# A nanobody against a Weeksellaceae four helix bundle protein

The nanobody covers a mostly helical surface of a four helix bundle protein from Weeksellaceae, where a hydrophobic patch is bordered by charged and polar side chains. All structures here are computed, and each verdict on binding is a prediction from the modeled interface, not a measurement.

Target sequence: MCHDAVCLMIELAKIPVYRVIFRLHIYIDRVVNAYPKKYYHTIGQRIIKTNLAVVETLYSIATSQGKPQQKHFKRMTRKIDQLKLYMRLSFECRLLKVKQMTCIFREITNIEKQLYLWQQSQKLC

Starting nanobody: QVQLVESGGGVVQTGDSLMLSCTVSGHTSRIIIAGWFRQTPRKQREFVAAIILNVDFTIYGNSVKGRFTVSRDNAKNMVYLRMNSLKPEDTAVYFCAVDFNDDVDLDSESGWNYWGQGTQVTVSS

Backbone model:
């Protein structure tokens, strides 16, 4: 029997979009860790918090149904939009290379597509 | 097989506006990034502006930010550079560049594989 945190990670791994979200989370964390100290302690901290909130909201979606689950889907959309804003700001400040920007936004588009399809499949409940 | 042809250069006065065009042919659906560089004698090519086509994001060199705008017309396979409030320091040969790969460097010509022959812009005081 695993600890609650480890069990959560194992159960999340069964959700198709989890692998993409988890991979993106790790990638963004690595990128932000390389920000210059000035930016790491400002926009970097906001990104770290939002990056974690995406994973937390995924858990909330996965463990709920009905109207509460639909509220979690809406919260996920807001958190992803906030993450996109911070990544765009990072790019404007030259904190991201072109390759990092295109990789991050390609993965975000993939996640948004999968979340949309998942949300639609749940509305019939 | 990719061909780039710049046009729209010429002689203008300080404070004038000018628009450069870049006609792109060959494999245009594969292009991920398009941009503009400029070069004065005895200097390396300087980054001016770029547009990342799959996310429609623009980015500018510090010396032109707020004065220049990069844009595109996918139907015509054209990339544009609108230059406002021109200064004598903007005098240079302007090059259009594109690439199929996002490994390009915004601070240098490194990684950009397809270039036009350039068009002269001269700004009189």
């Amino acid at each position: 029997m695993c600890h609650d945190a480890v069990c959560l990670m194992i159960e999340l791994a069964k959700i198709p979009v989890y692998r993409v979200i988890f991979r993106l989370h790790i990638y963004i964390d690595r990128v932000v860790n390389a920000y210059p100290k000035k930016y790491y302690h400002t926009i970097g901290q906001r990104i770290i918090k939002t990056n974690l909130a995406v994973v937390e909201t995924l858990y909330s979606i996965a463990t709920s149904q009905g109207k509460p689950q639909q509220k979690h889907f809406k919260r996920m959309t807001r958190k992803i939009d906030q993450l996109k804003l911070y990544m765009r700001l990072s790019f404007e400040c030259r904190l991201l290379k072109v390759k990092q920007m295109t990789c991050i936004f390609r993965e975000i588009t993939n996640i948004e597509k999968q979340l949309y399809l998942w949300q639609q499949s749940q509305k019939l409940c | 097989q990719v061909q780039l042809v710049e046009s729209g250069g010429g002689v203008v006065q300080t404070g004038d506006s000018l628009m450069l065009s870049c006609t792109v042919s060959g494999h245009t659906s594969r292009i991920i990034i398009a941009g503009w560089f400029r070069q004065t004698p005895r200097k390396q090519r300087e980054f001016v502006a770029a547009i990342i086509l799959n996310v429609d994001f623009t980015i500018y060199g510090n010396s032109v930010k707020g004065r220049f705008t990069v844009s595109r017309d996918n139907a015509k396979n054209m990339v544009y550079l609108r230059m406002n409030s021109l200064k004598p320091e903007d005098t240079a040969v302007y090059f259009c560049a594109v690439d199929f790969n996002d490994d390009v460097d915004l601070d240098s010509e490194s990684g950009w594989n397809y270039w036009g022959q350039g068009t002269q812009v001269t700004v009189s005081s």

Numbering runs sequentially along each chain, without an antibody scheme. All edits are in the binder, and each round is compared with the running best.

## CDR2 beside target R88

Round 1 makes T58Y in CDR2, where the threonine's backbone hydrogen-bonds to target R88. The calculation strongly disfavors it, and the starting design stays. The variant has no reliable pose. Tyrosine has the same backbone, so its bulk may be the difficulty.

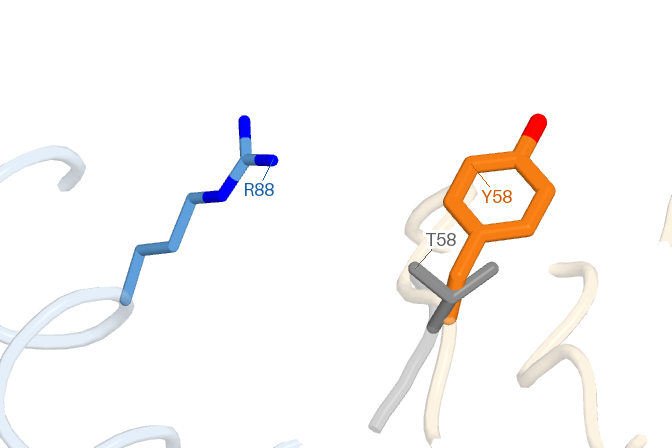
T58Y beside target R88, with the old side chain gray, the new one orange and target residues blue. Only one of the repeated predictions is pictured each time, with dashes for its possible hydrogen bonds; the text goes by what most predictions agree on, which may be fewer bonds.

In round 2, F57E replaces a CDR2 ring that rests against target R88, M101 and F105. Predicted affinity decreases, and the edit is dropped. No dependable pose emerges. Glutamate could pair with the arginine, but its charge probably suits the hydrophobic neighbors poorly.

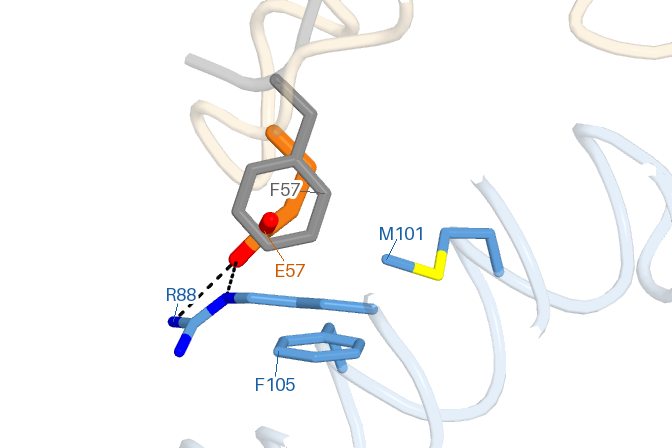
F57E with target R88, M101 and F105.

## The binder loops around target F91 and V98

Round 3 combines T58I, at the backbone link to target R88, with L106W, at a CDR3 leucine lying against target F91 and V98. The pair is predicted to weaken binding greatly and is discarded. The binder cannot be placed with confidence. Tryptophan may crowd the patch, though either edit could be responsible.

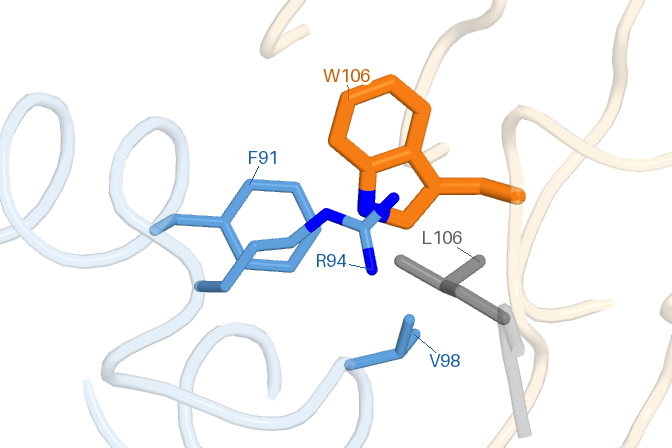
L106W with target F91, R94 and V98.

Round 4 pairs I33R in CDR1 with D107L in CDR3. The isoleucine sits against target V98, and the aspartate grazes target R94. Predicted affinity falls sharply, so neither edit is kept. The pose is unresolved. Adding charge beside a valine and removing an acid near an arginine are both plausible costs.

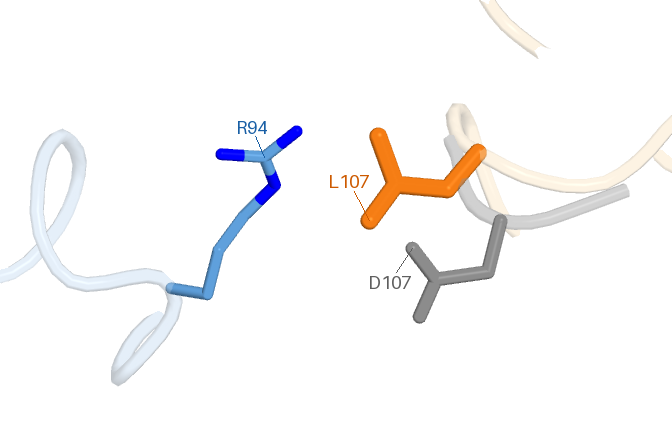
D107L near target R94, with the variant laid onto the earlier design's pose.

F57W and D103L come together in round 5. The phenylalanine contacts target R88, M101 and F105, while the CDR3 aspartate just reaches target K99. This variant is heavily disfavored by the calculation and set aside. Without a trustworthy pose, the contacts offer no explanation, and the larger ring cannot be separated from the lost charge.

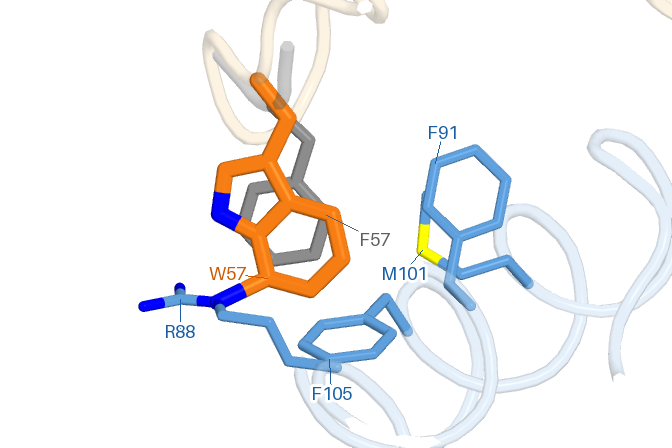
F57W with target R88, F91, M101 and F105.

Round 6 makes D102L in CDR3. The aspartate lies against target V98, K99 and T102, with a backbone-to-backbone hydrogen bond to K99 and a hydrogen bond to T102. The edit is predicted to weaken binding severely and is not retained. No pose is convincing, but leucine's inability to form side-chain hydrogen bonds may matter at this polar edge.

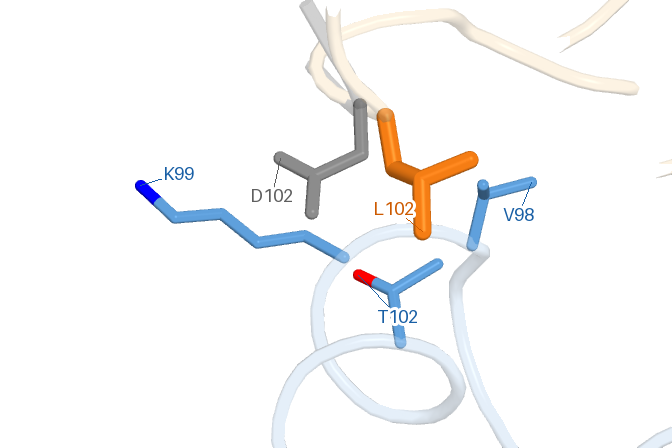
D102L with target V98, K99 and T102, laid onto the earlier design's pose.

Round 7 changes CDR2 with N54L and I59F. The asparagine brushes target T102, and the isoleucine rests on target F91 and R94. Predicted affinity decreases steeply, leaving the starting design as the running best. The variant's placement is uncertain. A rigid ring may fit badly at position 59, but neither edit is tested alone.

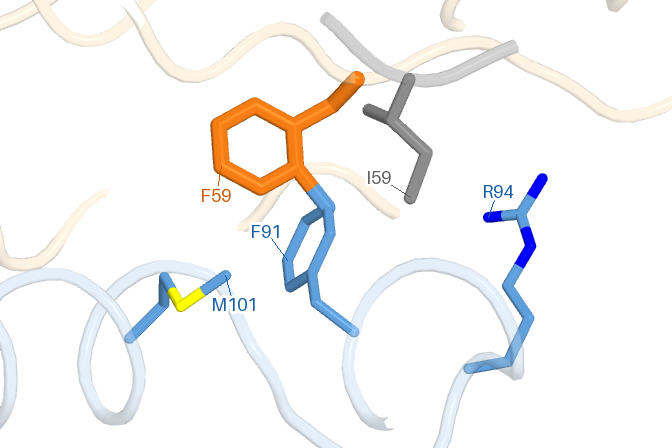
I59F with target F91, R94 and M101.

## The helical face from target V98 to F105

Round 8 tries I33V, shortening the CDR1 side chain that meets target V98. The calculation favors it, and it enters the running best. The valine only skims V98, so added contact there does not explain the gain. A smaller side chain may let the neighboring loops settle more comfortably.

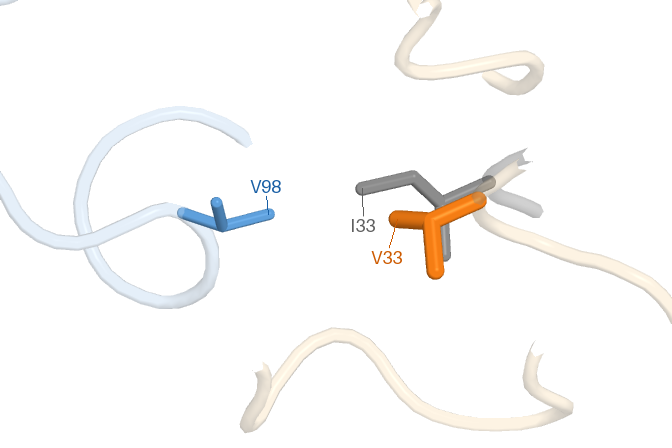
I33V beside target V98.

In round 9, V55L lengthens a CDR2 residue in light contact with target T102 and F105. Predicted affinity is essentially unchanged, and valine stays. Leucine presses more fully against both residues, which suggests that extra packing here brings little benefit.

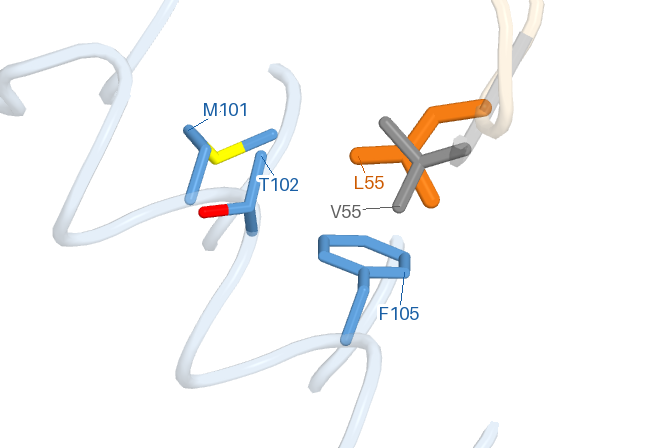
V55L with target M101, T102 and F105.

Round 10 makes F57G, removing the ring that lies against target R88, M101 and F105. The edit is predicted to strengthen binding and is carried forward. Glycine only grazes target F91 and M101, but other binder residues gain contacts: V33 with target V98, I52 with target M101, and the V55 backbone with target R88 through a hydrogen bond. Meanwhile binder K65 loses a salt bridge to target E92, and binder D102 stops packing against target V98 and T102. Glycine's small size or backbone freedom may let CDR2 reseat in a way that outweighs those losses.

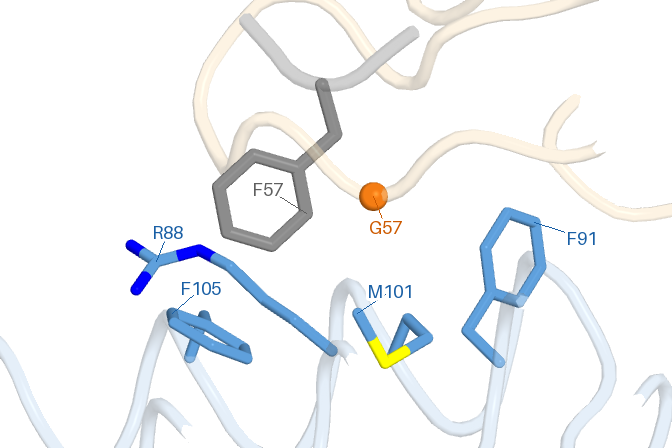
F57G with target R88, F91, M101 and F105.

V104A, in round 11, trims a CDR3 side chain at the fringe of target V98. The calculation has no clear preference, so the running best stands. Alanine makes no lasting target contact. The hydrogen bond from binder D102 to target T102 also disappears, as does the packing of binder L106 against target F91, so these contacts appear dispensable in this setting.

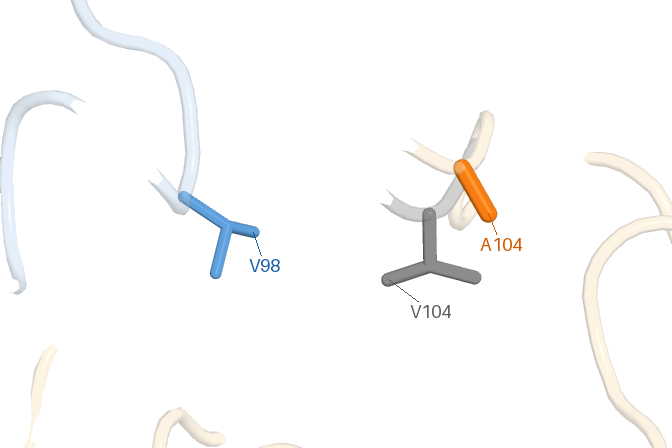
V104A beside target V98.

## CDR2 and CDR3 across the patch and its rim

Round 12 joins I59M with L106I. The old isoleucine touches target F91, E92 and R94, and the old leucine touches target F91 and V98. Predicted affinity increases, and both edits join the running best. Methionine keeps F91 and R94 but no longer packs against E92, while the new isoleucine keeps the leucine's partners. A better fit of hydrophobic shapes is plausible, though neither edit can take the credit alone.

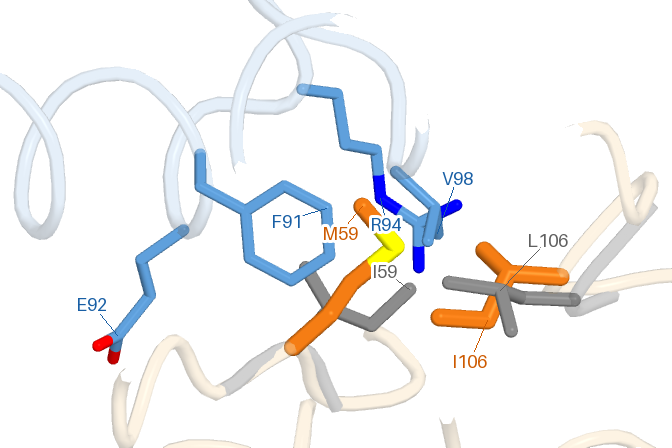
I59M and L106I with target F91, E92, R94 and V98.

Round 13 combines V55L and G57M. The valine rests on target F105 and hydrogen-bonds through its backbone to target R88, while the glycine lightly meets target R88, F91 and M101. The calculation strongly disfavors the pair, which is dropped. Leucine now lies against target M101, T102 and F105, and methionine against target R88, F91, M101 and F105, but binder Y60 loses its packing with target E92. The added bulk may shift CDR2 out of its preferred seat despite the richer local contact.

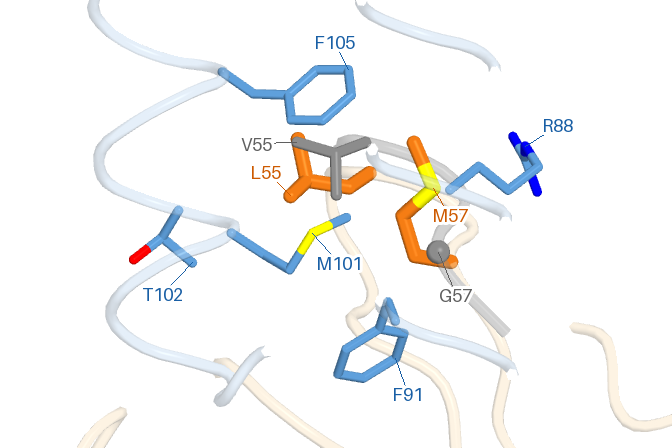
V55L and G57M with target R88, F91, M101, T102 and F105.

In round 14, D102E extends the acid that hydrogen-bonds to target T102 and meets target K99 through packing and a backbone hydrogen bond. Predicted affinity holds about level, and aspartate remains. Glutamate preserves those interactions, packs against T102 and adds a salt bridge to target R106. The cost of desolvating and ordering a longer side chain may offset that bridge.

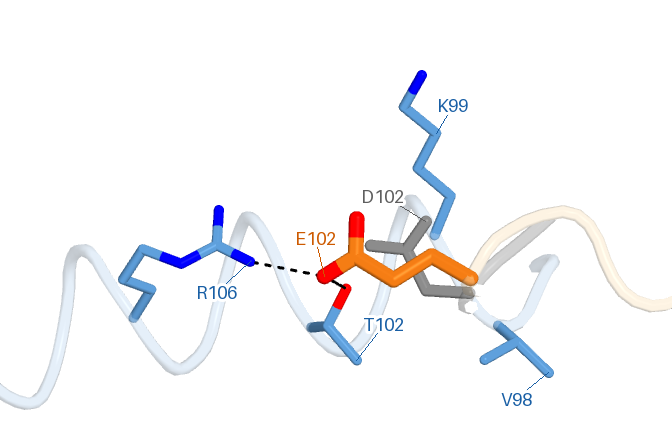
D102E with target V98, K99, T102 and R106.

Round 15 makes G57M alone, at the glycine that skirts target R88, F91 and M101. It is predicted to weaken binding greatly, so glycine is kept. No reliable pose results. Methionine is enough for a large loss without V55L, consistent with a loop arrangement that leaves little room for a side chain here.

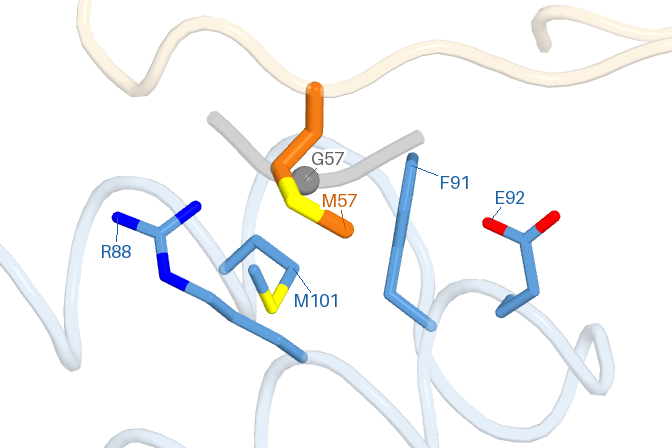
G57M with target R88, F91, E92 and M101.

Round 16 introduces M59E where methionine lies along target F91 and R94. Predicted affinity drops markedly, and the edit is discarded. The binder's position is unresolved. Placing a charge against the aromatic ring probably costs more than pairing with the arginine could repay.

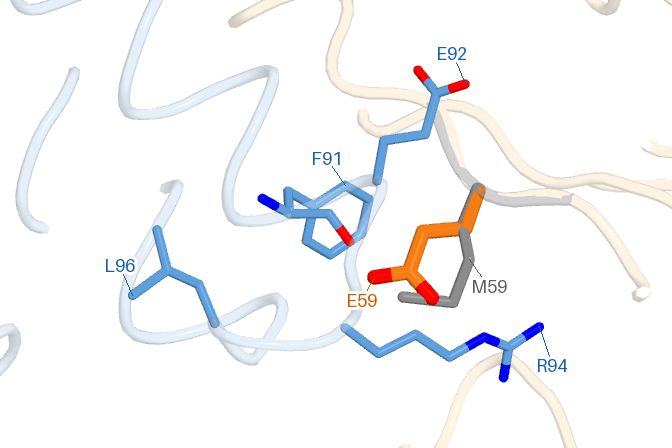
M59E with target F91, E92, R94 and L96, laid onto the earlier design's pose.

## The whole interface

The best design overall carries I33V, F57G, I59M and L106I. The calculation favors it strongly over the start, although confidence in its modeled interface is only moderate.

Final nanobody: QVQLVESGGGVVQTGDSLMLSCTVSGHTSRIIVAGWFRQTPRKQREFVAAIILNVDGTMYGNSVKGRFTVSRDNAKNMVYLRMNSLKPEDTAVYFCAVDFNDDVDIDSESGWNYWGQGTQVTVSS

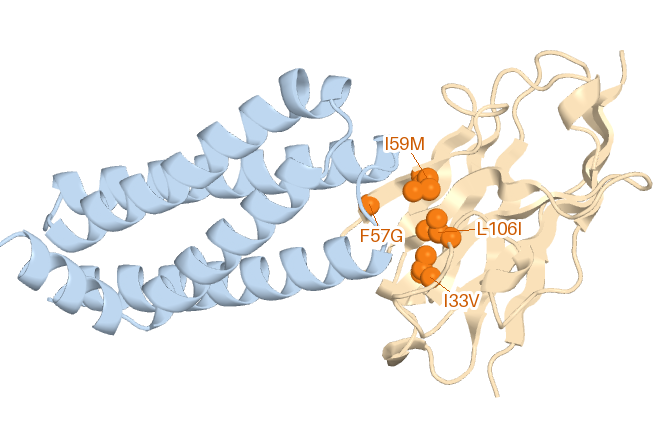
The final complex, with the target pale blue, the binder pale orange and side chains that differ from the start as orange spheres.

The predictions favor medium-sized, nonaromatic hydrophobic side chains over the target's F91, V98, M101 and F105, supplied by binder I52, V55, M59, V104 and I106. They also favor small residues nearby, with valine at binder position 33 and glycine at 57.

Polar contacts line the modeled rim. The backbones of binder V55, Y60 and D102 hydrogen-bond to target R88, R94 and K99, respectively. Binder T58 hydrogen-bonds to target E92, and binder D107 forms a salt bridge with target R94. Either acid serves at binder position 102, beside target T102.

The calculation argues against tyrosine at binder position 58, methionine at 57, glutamate at 57 or 59, and leucine at 102. Arginine at 33, tryptophan at 57 or 106, phenylalanine at 59, isoleucine at 58 and leucine at 54, 103 or 107 are suspect, but appear only in paired edits. Overall, the predictions favor a compact hydrophobic fit with its polar rim preserved, and give little reward for larger side chains that merely add contact.